The binder covers a largely helical surface of a ribbon-helix-helix domain-containing protein from Acetobacter, where nonpolar side chains lie among charged ones beside a loop near the N-terminus.

Target sequence: MSAHLRKRSLILSGHDTSVALEPEFWRVLEDMARQHQQPLPVLVAQMDTERPPFQSLASFLRVQTVLWLQKQPAAHPTETSA

Starting minibinder, 69 residues in two helices: PSPEERELRLYRDILRELRELLREYRGSSRELTRLLLENIRRHERIIPEQERRLRRERRRSRGGGRRAQ

The two are predicted to dock like this:
Amino acid sequence: MSAHLRKRSLILSGHDTSVALEPEFWRVLEDMARQHQQPLPVLVAQMDTERPPFQSLASFLRVQTVLWLQKQPAAHPTETSA
Amino acid sequence: PSPEERELRLYRDILRELRELLREYRGSSRELTRLLLENIRRHERIIPEQERRLRRERRRSRGGGRRAQ
């Protein structure tokens, strides 16, 4: 498949499902799972149950990671390199 | 559609989605903005490369009749 998308196979609702996301989004999802004290496959399966049927799982996961990052406390507001 | 054509369509859909997310949430956080921009730029580089590969494959598949001109 694509070299820049990382593909992971998951069992969702009893079906073998393949999800391809950018590595950075997988990393955020791993952080989310760690914060919820759950394995990543369990978190993704739970998110899939909440997903609207008209939206692909990959798209839903991207949106949820963005919303989660938006809620994270900002680092100390100090000067950072441009 | 061939696997390559489906992959190109996927990349275009992802790029569109990333741009929509940036437009809606830019300025929310520096980390979020950096994540979106990095991935947008990556897809902007990959898509033209994939388009060129498909054009070369189509040219070869036509059986080279044009090369005799």

Every structure and binding outcome here comes from computed models of the interface, and none is measured. Each design makes replacements in the template, the best binder so far.

Design 1 is N39L, in helix 2, where the asparagine rests against target E22. It would seem that N39L leaves predicted affinity higher. The leucine keeps that contact and also reaches target F25, probably giving the ring a better nonpolar partner than an amide. N39L enters the template.

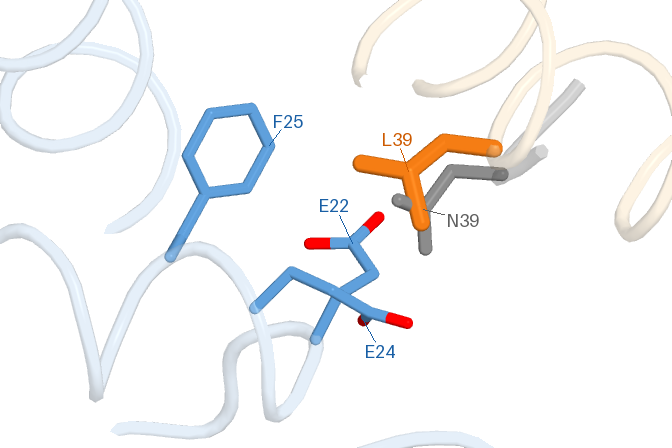
N39L beside target E22, E24 and F25, with the old side chain gray, the new one orange and target residues blue. Here and below, any dashes link polar atoms that lie close in one sampled model; the description keeps to bonds found in a majority of the models.

Design 2 pairs E7K with E17K in helix 1. Binder E7 hydrogen-bonds to the backbone of target S2, while E17 hydrogen-bonds to target S59 and forms a salt bridge with target R62. The computed interface for this pair is likely far worse than the template's. No reliable binding pose emerges. A lysine facing target R62 may be repelled, but either replacement could be responsible, and both are dropped.

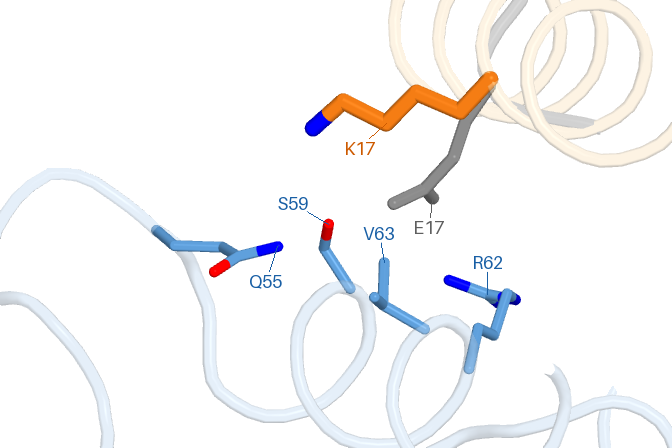
E17K laid onto the earlier pose, with target Q55, S59, R62 and V63.

Design 3 is L35Y, at a helix 2 leucine lying against target E24. The resulting binder is predicted to be far looser than the template. It cannot be placed on the target with confidence, perhaps because the site has no room for a bulky ring with a polar tip. Binder L35 stays.

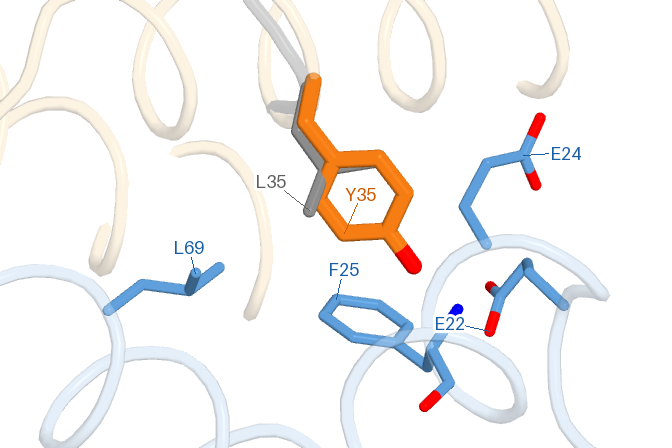
L35Y laid onto the earlier pose, with target E22, E24, F25 and L69.

Design 4 combines E17T and L39N. Binder E17 engages target S59 and R62, and binder L39 touches target E22 and F25. Together the replacements greatly weaken modelled binding, leaving no dependable pose. Restoring the asparagine presumably gives up the earlier gain, and threonine cannot form a salt bridge, though their shares of the loss are unknown. Neither is kept.

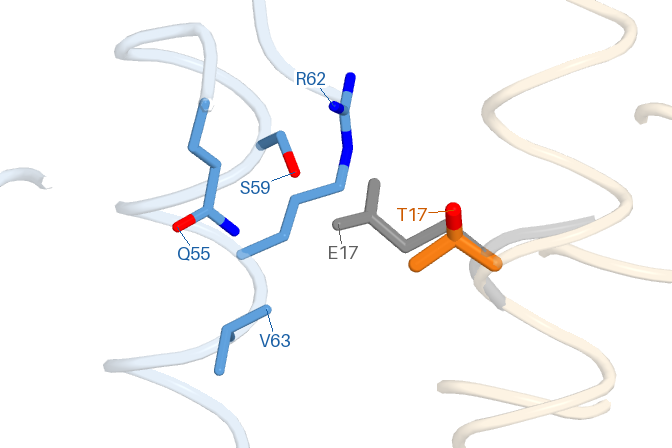
E17T laid onto the earlier pose, with target Q55, S59, R62 and V63.

Design 5 makes I14N and S29W. Binder I14, in helix 1, packs against target L5 and R62, while S29, in the loop between the helices, only grazes target L69 and Q70. It would seem that the pair leaves predicted affinity much lower. The pose becomes uncertain, which could reflect lost nonpolar packing, crowding by the tryptophan, or both. The template stands.

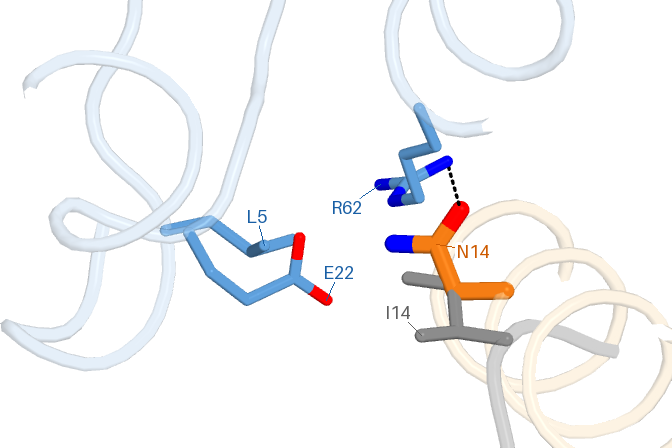
I14N with target L5, E22 and R62.

Design 6 is E38K, at a helix 2 glutamate close to the like charge of target E24. The computed interface for E38K is likely better than the template's. The lysine forms a salt bridge with target E24, so the gain plausibly comes from turning repulsion into attraction. E38K joins N39L in the template.

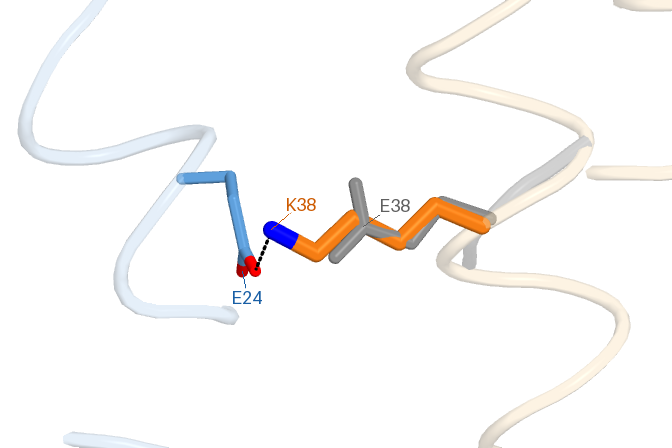
E38K with target E24.

Design 7 is Y25F, in helix 1, where the tyrosine lies across target V66, L67 and Q70. The resulting binder is expected to be about as tight as the template. Phenylalanine meets the same residues, suggesting that the ring does the work and the hydroxyl adds little. The template retains Y25.

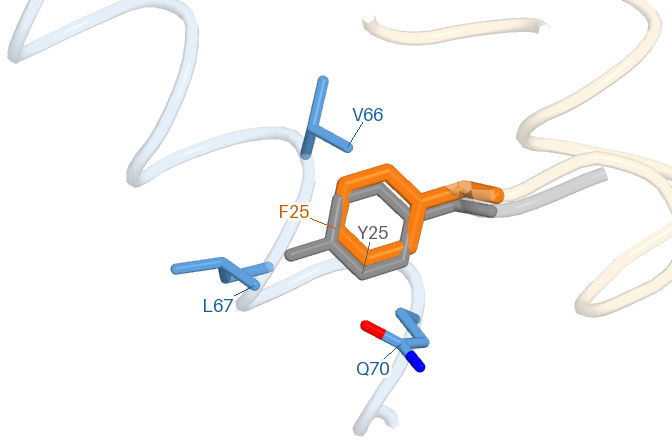
Y25F with target V66, L67 and Q70.

Design 8 joins E17F to R42Y. Binder E17 contacts target S59 and R62, while R42, in helix 2, leans on target H4 and forms a salt bridge with target E24. These replacements sharply weaken predicted binding. No convincing pose remains. Trading a salt-bridging residue for an aromatic ring on each helix may be the cause, but the two effects cannot be separated. Both are discarded.

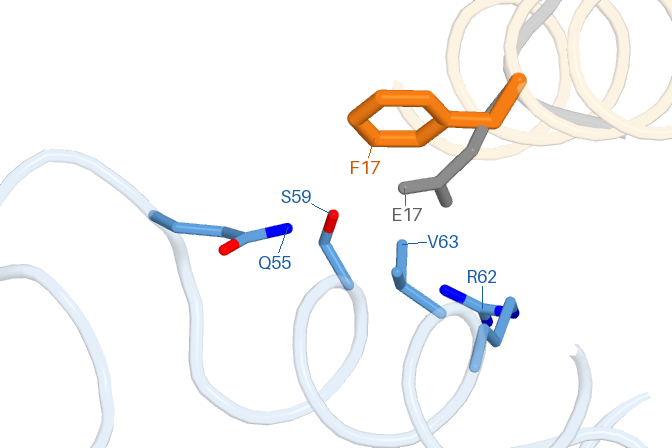
E17F laid onto the earlier pose, with target Q55, S59, R62 and V63.

Design 9 makes K38Y and I46V in helix 2, where the lysine pairs with target E24 and the isoleucine touches target H4. It would seem that they leave computed affinity far lower. The tyrosine still meets target E24, without a salt bridge, and the valine still meets target H4. The lost charge pair is a plausible cause, although the smaller valine may contribute. The template is unchanged.

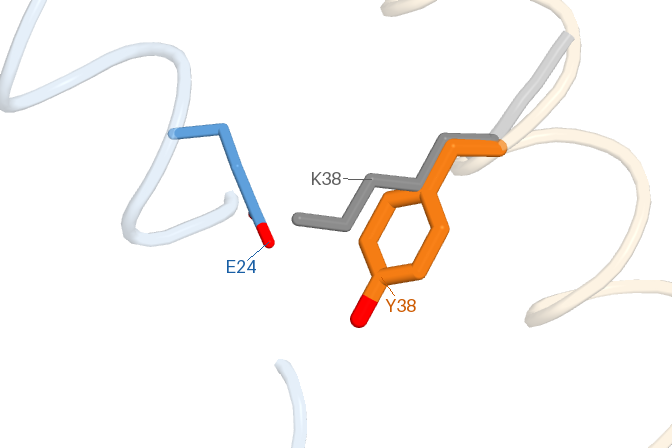
K38Y with target E24.

Design 10 is G63E, near the end of helix 2, where the glycine has no lasting contact with the target. The modelled interface for G63E is likely about equal to the template's. The glutamate finds no steady partner either, which probably explains why the added charge matters little. It is not carried forward.

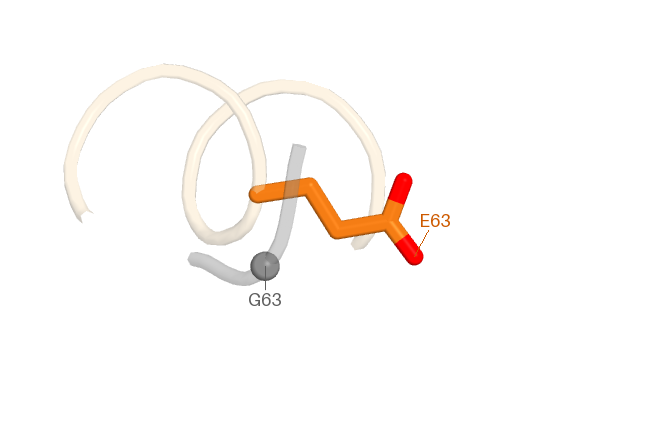
G63E with the old binder laid onto the new pose and no target residue near enough to draw.

Design 11 is R42Q, at the arginine that touches target H4 and pairs with target E24. The resulting binder is predicted to be much looser than the template. Glutamine only brushes those two residues. This single replacement suggests that the arginine's reach, its charge or both are important here, and binder R42 stays.

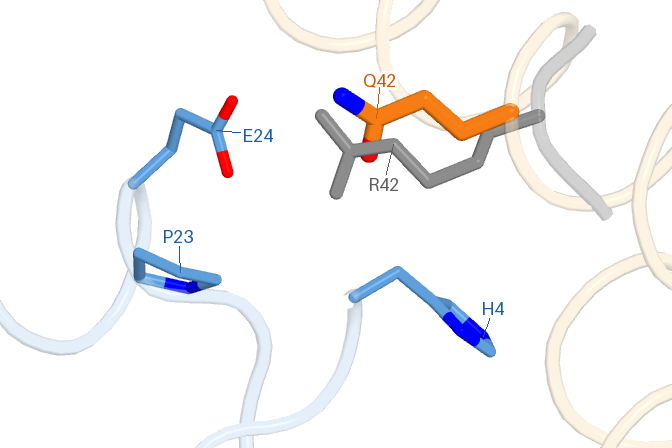
R42Q with target H4, P23 and E24.

Design 12 combines L21W in helix 1 with E31R in helix 2. The leucine sits against target V63 and V66, and the glutamate touches and hydrogen-bonds to target H76. The two replacements strengthen predicted binding. The tryptophan covers target R62 as well as both valines, while the arginine forms a salt bridge with target D31 and lies against target L69.

Elsewhere, binder S29 gains a hydrogen bond to the backbone of target L69 and binder L35 gains contact with target F25, while binder E17 loses its hold on target S59 and R62. Broader packing and the new charge pair may both help, but neither is tested alone. Both replacements enter the template.

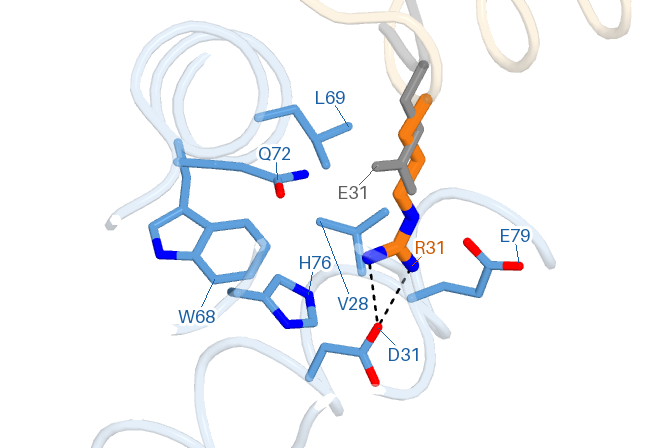
E31R with target V28, D31, W68, L69, Q72, H76 and E79.

Design 13 makes Y25F and R62G. Binder Y25 now rests on target V66 and Q70, and the binder's own R62, in helix 2, has no stable target contact. It would seem that the pair leaves predicted affinity about where it was. Phenylalanine preserves the packing and glycine gains no partner, again suggesting that the hydroxyl is dispensable. Neither is adopted.

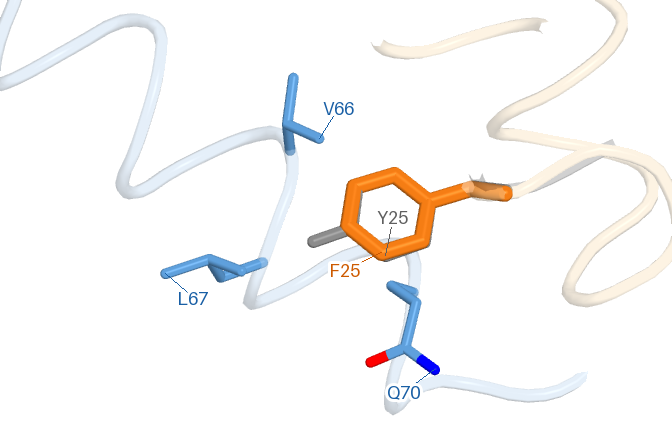
Y25F with target V66, L67 and Q70.

Design 14 is R42E, where the arginine still contacts target H4 and bridges to target E24. The computed interface for R42E is likely worse than the template's. The glutamate holds no steady contact and may be repelled by target E24. The drop is less marked than with glutamine, but the templates differ, so this does not rank the two replacements. The arginine is retained.

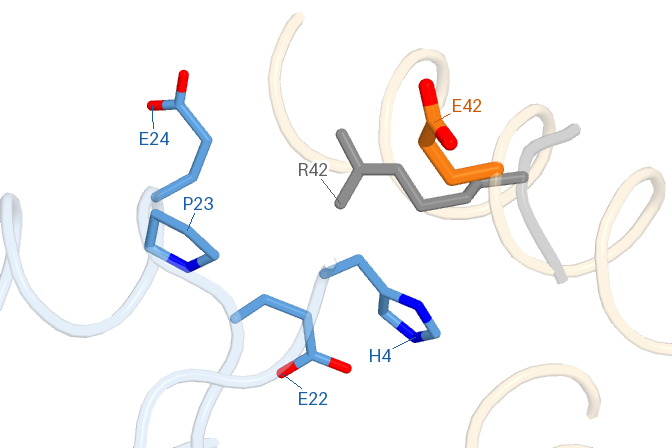
R42E with target H4, E22, P23 and E24.

Design 15 is R34F, at a helix 2 arginine without a consistent target contact. The resulting binder is expected to be about as tight as the template. The phenylalanine also stays unengaged, so this position probably contributes little to the interface. The template keeps R34.

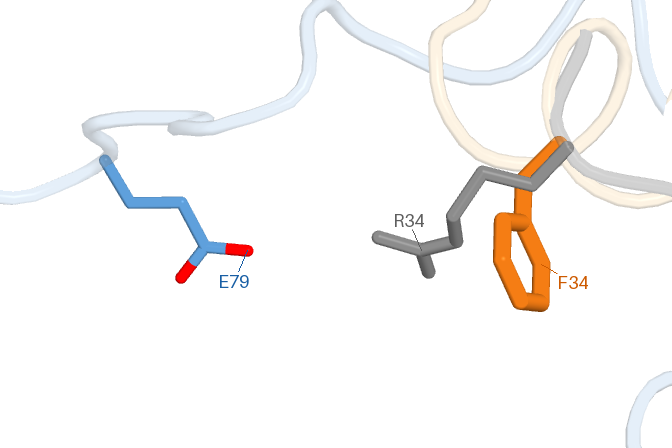
R34F with target E79.

Design 16 pairs S29A with L39F. The loop serine hydrogen-bonds to the backbone of target L69, and the leucine nestles against target E22, E24 and F25. These replacements greatly weaken modelled binding, and no trustworthy pose results. Alanine lacks the serine's hydroxyl and phenylalanine may be too bulky for the leucine's site, so either could account for the loss. Both are dropped.

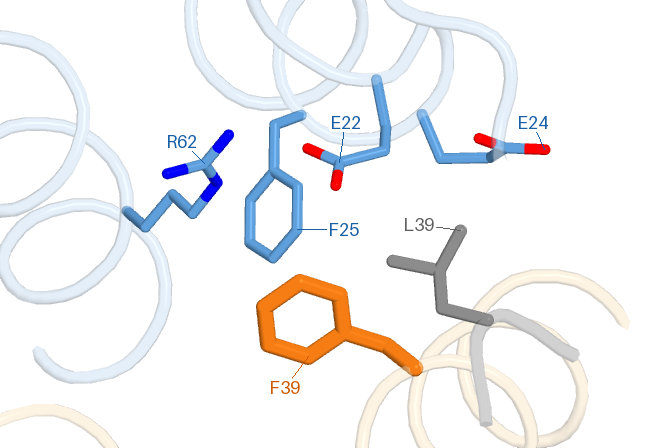
L39F with target E22, E24, F25 and R62.

The best binder overall is design 12, carrying L21W, E31R, E38K and N39L. Its interface is modelled with confidence, and it is predicted to bind far better than the starting design.

Its sequence: PSPEERELRLYRDILRELREWLREYRGSSRRLTRLLLKLIRRHERIIPEQERRLRRERRRSRGGGRRAQ

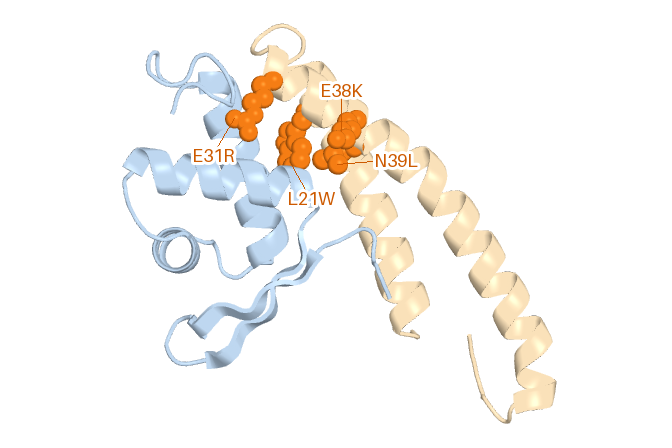
The whole final complex, with the target pale blue, the binder pale orange and side chains that differ from the start as orange spheres.

Against this target, the predictions favor a nonpolar binder face edged with positive charge. Leucines at binder positions 18, 35 and 39 gather around target F25, binder I14 lies against target R62, and binder W21, Y25 and L32 cover the target helix around V66. Tyrosine and phenylalanine serve about equally at binder position 25. Binder K38 and R42 both pair with target E24, each supported by single replacements, whereas binder R31, facing target D31, is supported only together with W21. Binder Y11, R42, H43 and I46 surround target H4, and binder S29 offers a hydroxyl to the target backbone.

The predictions argue against glutamate at binder position 38, glutamate or glutamine at 42, tyrosine at 35 and asparagine at 39. Paired replacements suggest caution over a polar residue at binder position 14, an aromatic one at 38 or 39, and changes at 29. Every design that replaces binder E17 fares much worse in the models, but each carries a second replacement, and the best design does without that residue's contacts. Binder positions 34, 62 and 63 appear indifferent to the replacements tried.